The site on this DUF971 domain-containing protein from Dadabacteria bacterium posed a problem of mixed chemistry. Charged side chains, threonine hydroxyls and backbone groups lay among small nonpolar patches, and any polar group a binder covered would need a partner in place of water. All structures and binding outcomes here were computational estimates, and none was measured.

Target sequence: MSVDIIKFELLNKNVLSILWSDSHLSYILTKDLRNSCPCATCRTAKKGFKKSLPILPSESYNIINSERVGKYALQFKWEDGHRTGIFSYVLLKKLCTCIECQN

Starting minibinder, 78 residues: SMSPKEKLRRLVRELRELRRKVKREKPKDAKEIINEIDALIEEIEMVLREAPEEEIDDKAVELYQEQLDQIKQKFKNQ

The predicted pose of the binder on its target:
């Protein structure tokens, strides 16, 4: 019924791959992932800018650790210590760079 | 013992109380603090509405609690 994550891993420091239970394979840029962090601080920081994304230190884009949150999301810990974002499967699919997901 | 879902409801109640306090005390950064509170309430309430109960776990509660604690610290630093 619902689509689950079978496996997720960093292919390199810039790309997260996710294999879904329906056999779809997502590739997500870690920069896009960090810029889409849904935690309250990150969401409201975007509201304070004039449509441009903030410039973050390079360590803000490097994933140190990742974990499942229930059966509906992933959590990432970033090198800058940020870790509070809960990335739902819906959000992760929106960030997928494949042609089908971008369509 | 409280279920993860009940813990999330408690967090929303705490956030609403904090929101009232921020509105009363009118700290320098009140608008930013209120916006963060509202964003966190919105996310937690979406989870409460849409996630199956068995999929809500203590890890999500822990992460939302951490966000609440960060907001409290910003208010305290005013």
């Amino acid at each position: 019924m619902s689509v689950d994550i079978i496996k997720f891993e960093l292919l390199n420091k810039n790309v997260l791959s996710i294999l879904w239970s329906d056999s779809h394979l997502s590739y997500i840029l870690t920069k896009d992932l960090r810029n889409s962090c849904p935690c309250a601080t990150c969401r409201t920081a975007k509201k304070g800018f004039k449509k441009s994304l903030p410039i973050l230190p390079s360590e803000s884009y490097n994933i140190i650790n990742s974990e499942r949150v229930g059966k509906y999301a992933l959590q990432f810990k970033w090198e800058d210590g940020h870790r509070t974002g809960i990335f739902s499967y819906v959000l992760l699919k929106k960030l997928c760079t494949c042609i089908e997901c971008q369509n | 013992s409280m279920s993860p879902k009940e813990k999330l409801r408690r967090l929303v109640r705490e956030l609403r109380e904090l929101r009232r306090k921020v509105k009363r005390e009118k700290p320098k950064d009140a608008k930013e603090i209120i916006n963060e509170i509202d964003a966190l309430i919105e996310e937690i309430e979406m989870v409460l509405r849409e996630a199956p109960e068995e999929e809500i776990d203590d890890k999500a509660v822990e992460l939302y609690q951490e966000q609440l604690d960060q907001i409290k610290q910003k208010f305290k630093n005013q």

The binder faced the target with its second and third helices and the loop between them. Each design was built from the best one so far, the incumbent, and compared with it. Swaps always refer to the binder.

## Design 1: Glu55Gln/Gln67Glu

Loop residue Glu55 had rested against target Lys71. Gln67, in helix 3, had packed on target Cys39 and Thr84 and hydrogen-bonded to the backbone of target Ala40 and Thr84.

The pair was superior by the score and became the incumbent. Gln55 only grazed target Gly70 and Tyr72, while binder Glu67 kept the packing and the Ala40 bond. A carboxylate may suit that backbone site, but the contacts did not explain the gain or assign it to either swap.

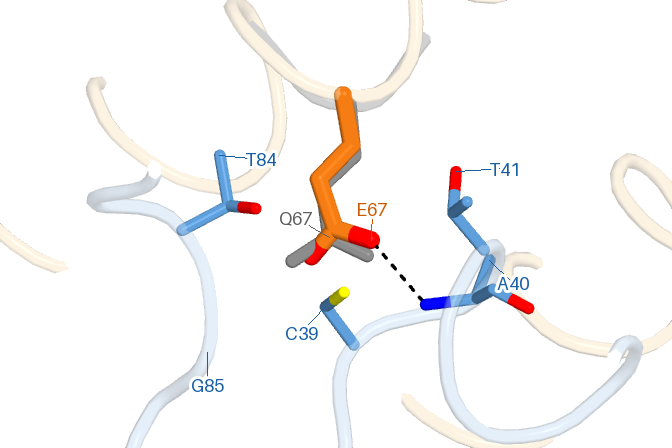
Gln67Glu near target Cys39, Ala40 and Thr84, with the old side chain gray, the new one orange and target residues blue. The close-ups each come from a single predicted structure, whose polar contacts are dashed; a bond that most other predictions lack is treated as absent in the text.

## Design 2: Ala39Asp

Ala39, in helix 2, had packed on target Ala40 and made a backbone hydrogen bond to target Arg43.

The predicted effect was strongly negative, and no reliable pose emerged. In this background, the larger, charged side chain may have been hard to seat so close to the target helix.

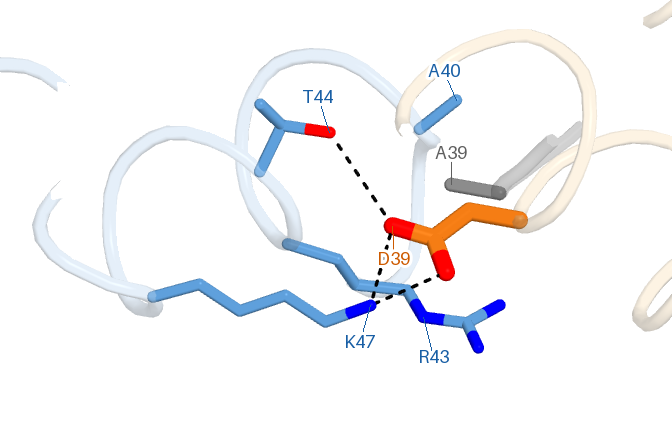
Ala39Asp beside target Ala40, Arg43, Thr44 and Lys47.

## Design 3: Leu11Ile

Leu11, in helix 1, had no consistent contact with the target.

The score was essentially unchanged, so the incumbent stayed. Ile11 made no steady contact either, as might be expected of a conservative swap away from the interface.

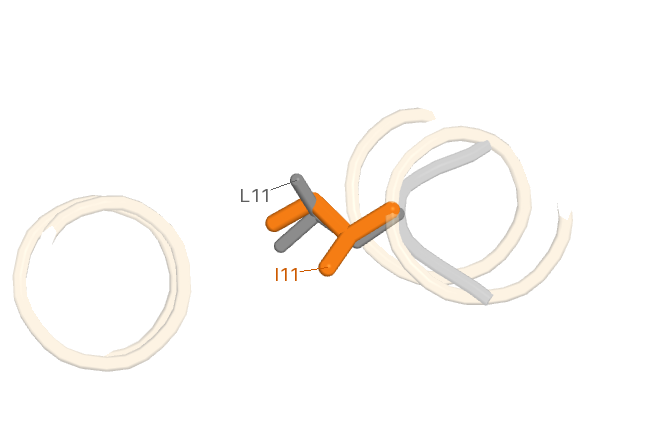
Leu11Ile, with no target residue near enough to draw.

## Design 4: Gln70Ser

Gln70, in helix 3, had just brushed target Thr84.

This design was inferior by the score. The shorter serine lost that contact, and its weaker preference for helices may also have mattered.

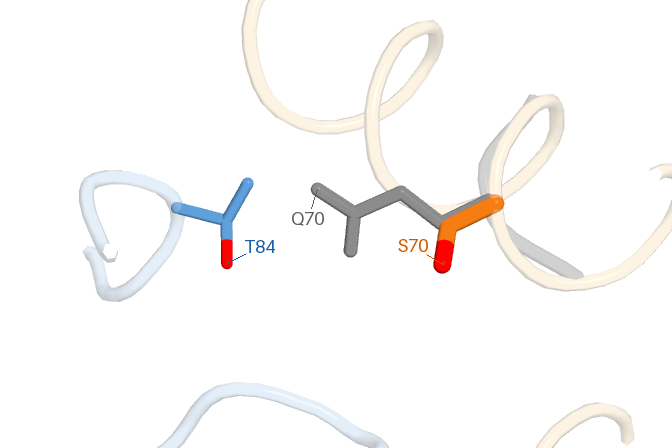
Gln70Ser near target Thr84.

## Design 5: Lys74Phe

Lys74, late in helix 3, had made marginal contact with target Thr41.

The swap had a large negative predicted effect and left the binder's placement uncertain. A rigid aromatic ring may have suited this polar edge poorly, though so faint a contact explained little.

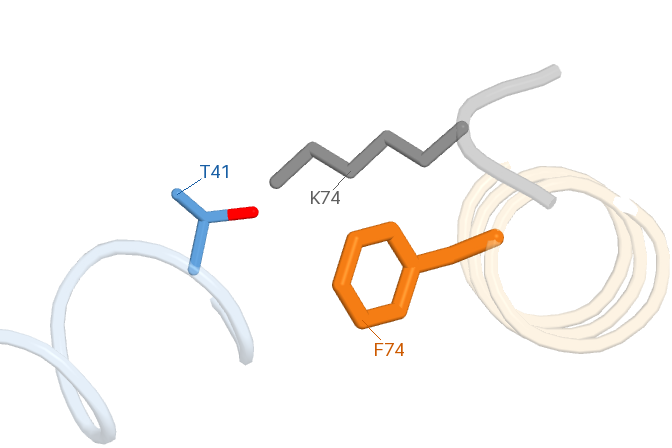
Lys74Phe near target Thr41.

## Design 6: Glu43Lys/Glu67Arg

Glu43, in helix 2, had lightly touched target Arg43. Binder Glu67 had sat on target Cys39 and Thr84, bonded to the Ala40 backbone.

By the score the result was far inferior, with no dependable pose. Two charge reversals facing a largely basic surface probably brought repulsion, although their shares could not be separated.

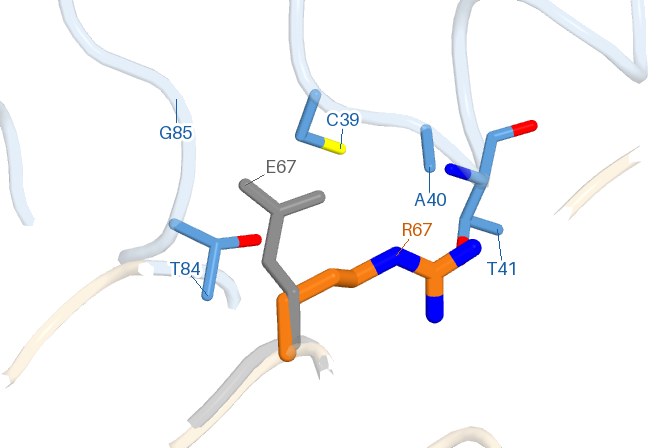
Glu67Arg laid onto the earlier pose, near target Cys39, Ala40 and Thr84.

## Design 7: Glu67Val

This swap alone replaced the glutamate that packed on target Cys39 and Thr84 and bonded to the backbone of target Ala40.

The predicted effect was sharply negative, and the complex could not be modelled with confidence. Valine is short, branched and unable to hydrogen-bond through its side chain. Since glutamine and glutamate had both made the bond, the position probably needed reach and a polar tip.

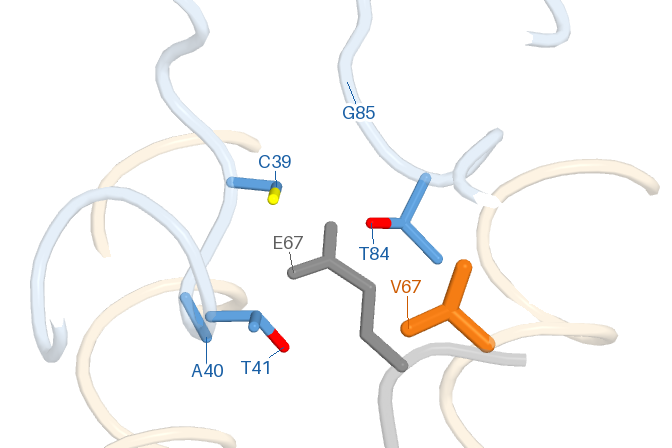
Glu67Val beside target Cys39, Ala40 and Thr84.

## Design 8: Glu42Phe/Asp57Glu/Leu63Lys/Glu66Arg

Glu42 had formed a salt bridge with target Arg43, and loop residue Asp57 had bonded to the backbone of target Gly70. Leu63 had packed on target Gln75 and Ile86, while Glu66 had lain against target Arg83 and Thr84, pairing with the arginine.

The combination was inferior by the score, and the binder took a different pose. Phe42 packed on target Val15, Tyr27, Ile28, Leu29 and Thr97, and the other three new residues made no lasting contact. The new hydrophobic patch apparently did not repay the loss of the original interactions.

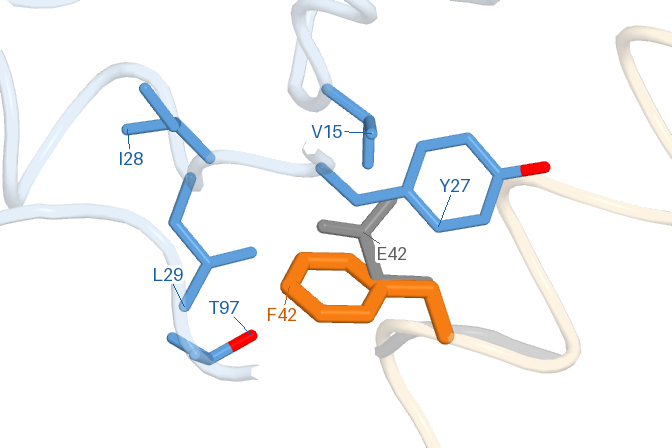
Glu42Phe, with the old binder laid onto the new pose, near target Val15, Tyr27, Ile28, Leu29 and Thr97.

## Design 9: Leu40Trp/Glu42Leu/Glu43Phe/Ala60Leu

In helix 2, Leu40 had grazed target Ala40, Glu42 had paired with target Arg43, and Glu43 had brushed that same arginine. Ala60, in helix 3, had skimmed target Val69, Tyr72 and Ile86.

The predicted effect was heavily negative, with no trustworthy pose. Removing two acids near an arginine while adding bulk could have spoiled both charge pairing and fit.

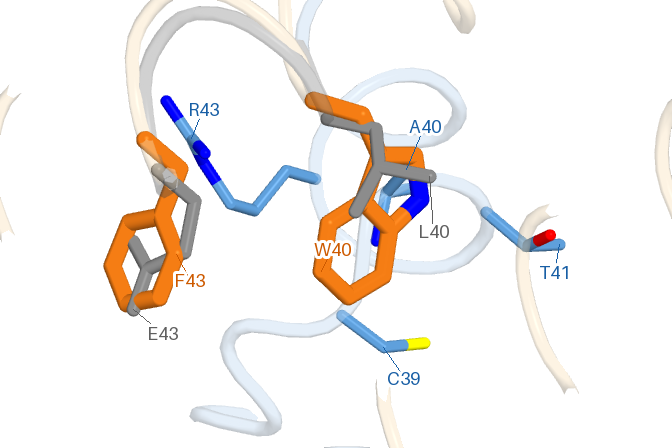
Glu43Phe and Leu40Trp laid onto the earlier pose, near target Cys39, Ala40, Thr41 and Arg43.

## Design 10: Leu40Lys/Glu43Val/Lys59Pro/Leu63Ala

Leu40 and Glu43 had lightly touched target Ala40 and Arg43, respectively. In helix 3, Lys59 had formed a salt bridge with target Glu67 while lying near the like-charged target Arg83, and Leu63 had covered target Gln75 and Ile86.

This set proved far inferior by the score and gave no credible placement. Proline cannot form the salt bridge and may have distorted the helix, while alanine offers much less packing surface than leucine. No single cause was isolated.

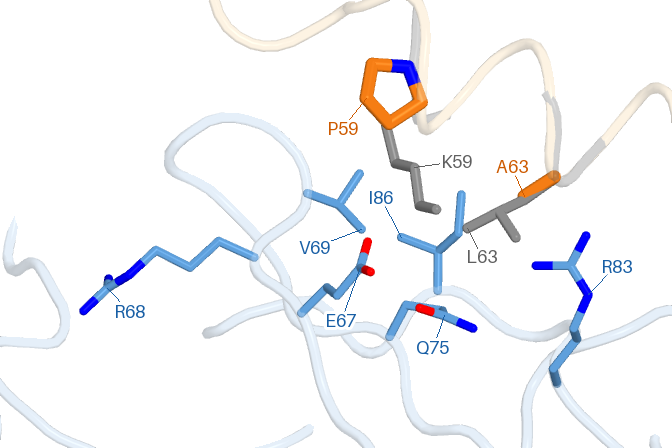
Lys59Pro and Leu63Ala laid onto the earlier pose, near target Glu67, Gln75, Arg83 and Ile86.

## Design 11: Gln55Glu/Tyr64Phe/Glu67Asp/Gln70Leu

Gln55 had grazed target Gly70 and Tyr72, Tyr64 had packed on target Ile86, and Gln70 had brushed target Thr84. Binder Glu67 had held its bond to the target Ala40 backbone, against Cys39 and Thr84.

A strongly negative predicted effect followed, and the pose was unresolved. Aspartate, one methylene shorter than glutamate, may have fallen short of the backbone, but the other three swaps could also have contributed.

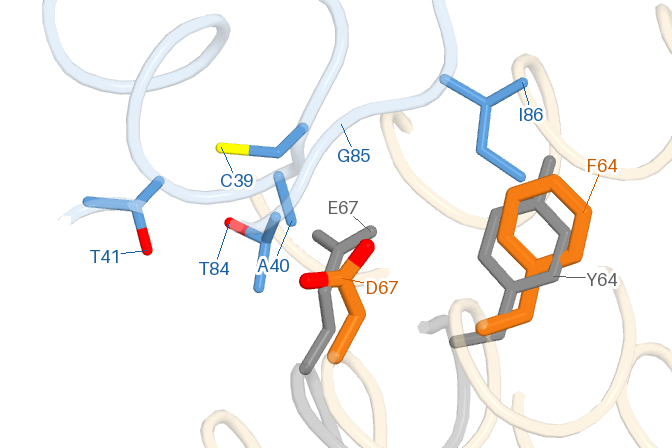
Glu67Asp and Tyr64Phe near target Cys39, Ala40, Thr84 and Ile86.

## Design 12: Glu36Leu/Ala39Asp/Gln55Asp/Gln70Glu

Glu36, in helix 2, had bonded to target Thr41 and packed on it and Thr44. Ala39 had contacted target Ala40 and Arg43. Gln55 had barely reached target Gly70 and Tyr72, and Gln70 had skimmed target Thr84.

The design was superior by the score, and all four swaps were carried forward. Leu36 packed on target Ala40 and Thr44. Asp39 kept the alanine's contacts and added salt bridges to target Arg43 and Lys47 and a hydrogen bond to Thr44. Asp55 lay against target Lys71 with a backbone-to-backbone bond, and Glu70 grazed target Thr41 and Thr84. Elsewhere, binder Glu32 gained packing on target Phe49, and binder Asn35 bonded to target Thr44 and Lys47.

Ala39Asp alone had been strongly negative, so context mattered. Perhaps removing the acid at binder position 36, one turn away, let the aspartate settle in, though that pair was never tested by itself.

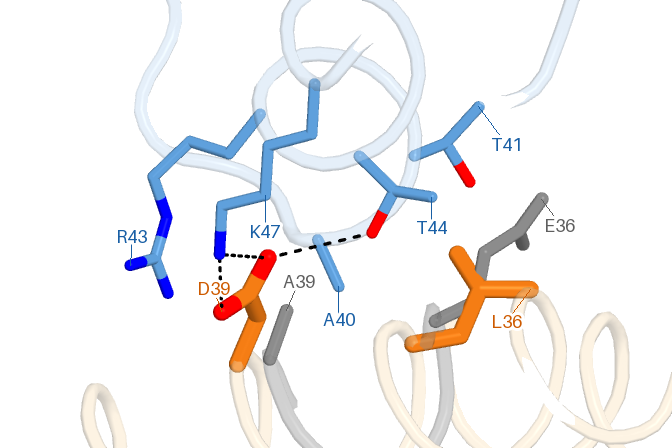
Ala39Asp and Glu36Leu near target Ala40, Arg43, Thr44 and Lys47.

## Design 13: Glu43Trp/Lys59Arg

Glu43 had made glancing contact with target Pro38, Arg43 and Ile86. Lys59 had paired with target Glu67 and packed on target Val69.

The pair was far inferior by the score, with no convincing pose. Arginine preserved the charge, which made tryptophan's bulk the more obvious suspect, but neither swap was tried alone.

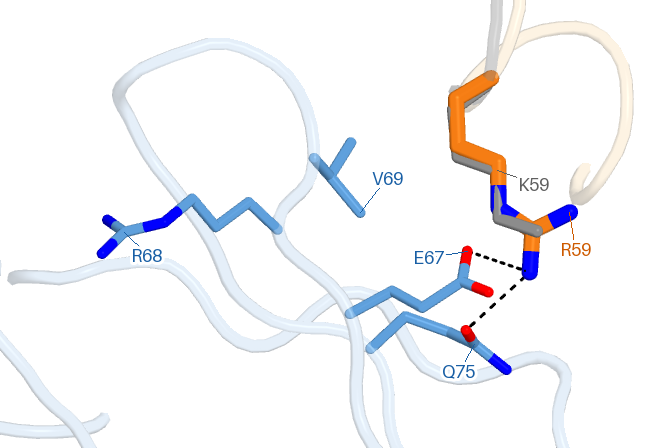
Lys59Arg near target Glu67, Arg68, Val69 and Gln75.

## Design 14: Glu32Phe

Glu32, in helix 2, had rested on target Phe49.

The predicted effect was large and negative. Phe32 packed on target Thr44 and Phe49, yet three binder contacts vanished: Leu36 with target Ala40, Val47 with target Tyr72, and Asp55's backbone bond with target Lys71. The ring may have tilted the binder, gaining local packing at the expense of distant contacts.

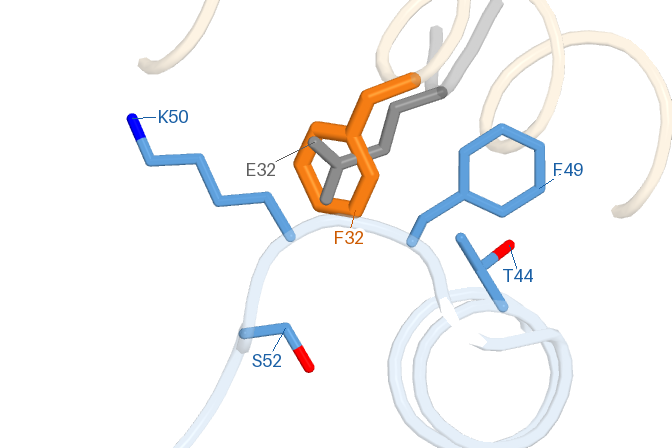
Glu32Phe near target Thr44, Phe49 and Lys50.

## Design 15: Asn35Tyr

Asn35, in helix 2, had hydrogen-bonded to target Thr44 and Lys47 and packed on Lys47 and Phe49.

Tyrosine was much inferior by the score, and no reliable complex emerged. Its ring was probably too large for the space, with a hydroxyl too far out to replace the compact amide's bonds.

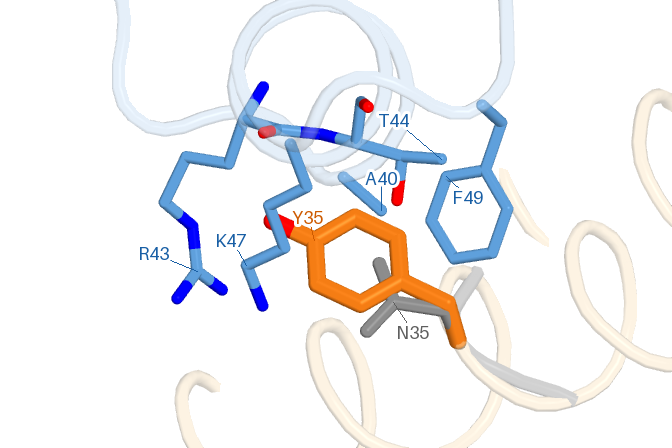
Asn35Tyr laid onto the earlier pose, near target Thr44, Lys47 and Phe49.

## Design 16: Leu36Phe/Asp55Glu/Asp57Asn/Glu67Ile

Leu36 had packed on target Ala40 and Thr44. Asp55 and Asp57 had packed on and bonded to target Lys71 and Gly70, respectively. Binder Glu67 had bonded to the target Ala40 backbone beside Cys39 and Thr84.

Together they had a strongly negative predicted effect and left the pose in doubt. Isoleucine is branched and nonpolar, like the valine tried at that position, so it was a plausible but unproven cause.

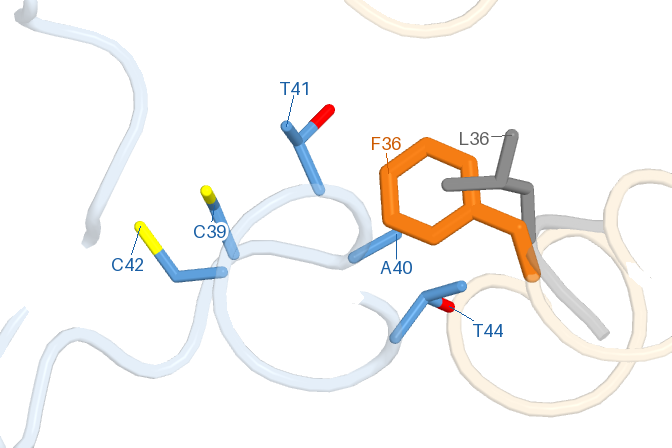
Leu36Phe laid onto the earlier pose, near target Ala40, Thr41 and Thr44.

## Design 17: Ala51Ile

Ala51, in the loop after helix 2, had no steady contact with the target.

This swap was far superior by the score and joined the incumbent. Ile51 packed on target Tyr72, which binder Val47 also contacted. The larger side chain probably filled open space beside the ring, burying nonpolar surface without giving up a polar bond.

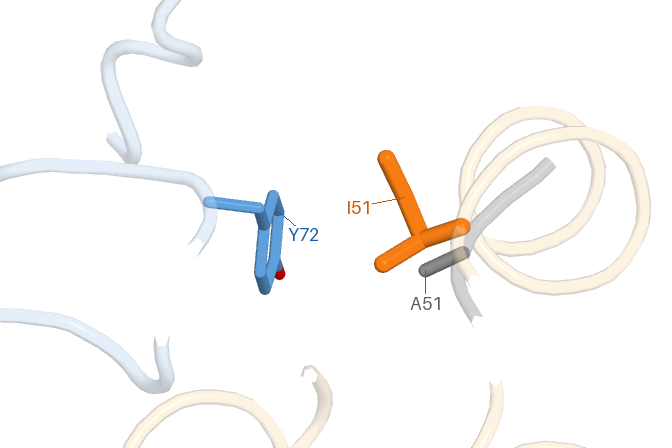
Ala51Ile beside target Tyr72.

## Design 18: Lys31Glu/Asp55Asn/Asp57Ile/Glu67Arg

Lys31, in helix 2, had grazed target Phe49. Asp55 and Asp57 had held target Lys71 and Gly70, and binder Glu67 had contacted target Cys39, Ala40 and Thr84.

The predicted effect was severely negative, with no secure placement. Ile57 and Arg67 each removed a carboxylate that had bonded to target backbone, a likely cost, although the four swaps could not be disentangled.

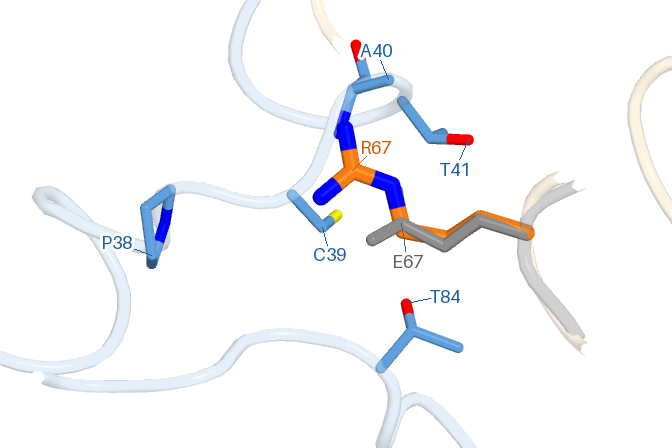
Glu67Arg laid onto the earlier pose, near target Pro38, Cys39, Ala40 and Thr84.

## Design 19: Glu43Gln/Asp55Glu

In this incumbent, Glu43 had formed a salt bridge with target Arg43. Asp55 had packed on target Lys71 and bonded to its backbone.

The predicted effect was about neutral, and the swaps were not kept. Gln43 bonded to the backbone of target Pro38, and Glu55 preserved both Lys71 contacts, consistent with a main-chain bond tolerating a longer side chain. Binder Asp39 lost its hydrogen bonds to target Arg43 and Thr44 and its salt bridge to Lys47, so gains and losses may have cancelled.

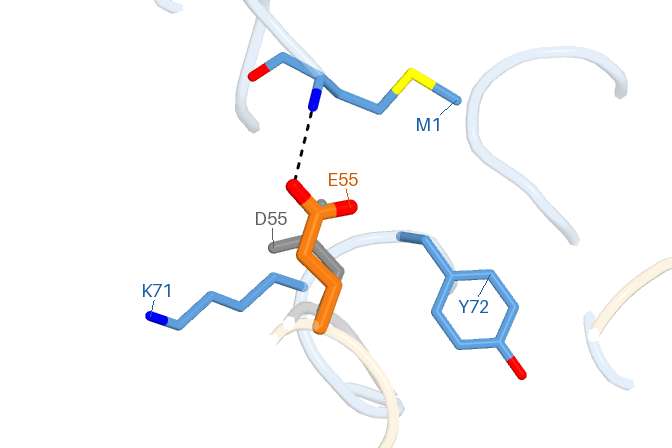
Asp55Glu near target Met1, Lys71 and Tyr72.

## What the predictions favored

Design 17 was the best overall, far superior to the start by the score and with a confidently predicted interface. It carried Glu36Leu/Ala39Asp/Ala51Ile/Glu55Asp/Gln67Glu/Gln70Glu.

Final sequence: SMSPKEKLRRLVRELRELRRKVKREKPKDAKEIINLIDDLIEEIEMVLREIPEEDIDDKAVELYQEELDEIKQKFKNQ

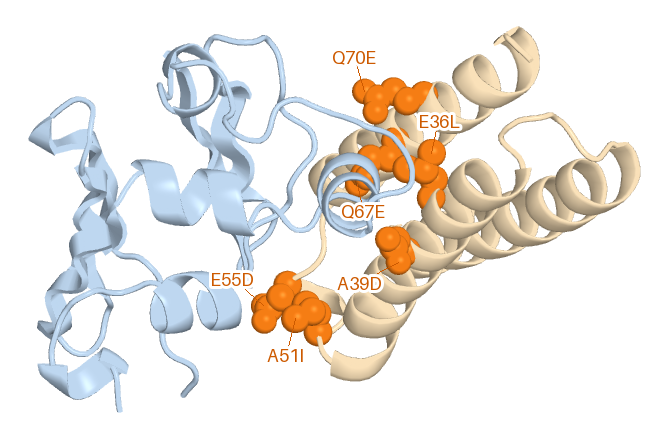
The whole final complex, with the target pale blue, the binder pale orange and side chains that differ from the start as orange spheres.

Along the target helix bearing Arg43, Thr44 and Lys47, the predictions favored compact polar and acidic partners: binder Asn35, Asp39, Glu42 and Glu43, with Leu36 packing alongside and Glu32 reaching target Phe49 and Lys50. Asp39 was favorable only in company with other swaps.

They also favored a long polar side chain at binder position 67, bonding to the target Ala40 backbone, and a loop in which Asp55 and Asp57 held target Lys71 and Gly70. In helix 3, binder Lys59 paired with target Glu67 and binder Glu66 with target Arg83, though neither was tested alone.

Hydrophobic side chains fitted best over nonpolar patches: binder Val47 and Ile51 on target Tyr72, and binder Leu63 and Tyr64 on target Ile86. Ile51 gave the clearest predicted gain from a single swap. The predictions argued against the aromatic rings tried at binder positions 32, 35 and 74, serine at 70 and valine at 67, and, less directly, against replacing acids with bases opposite this largely basic surface.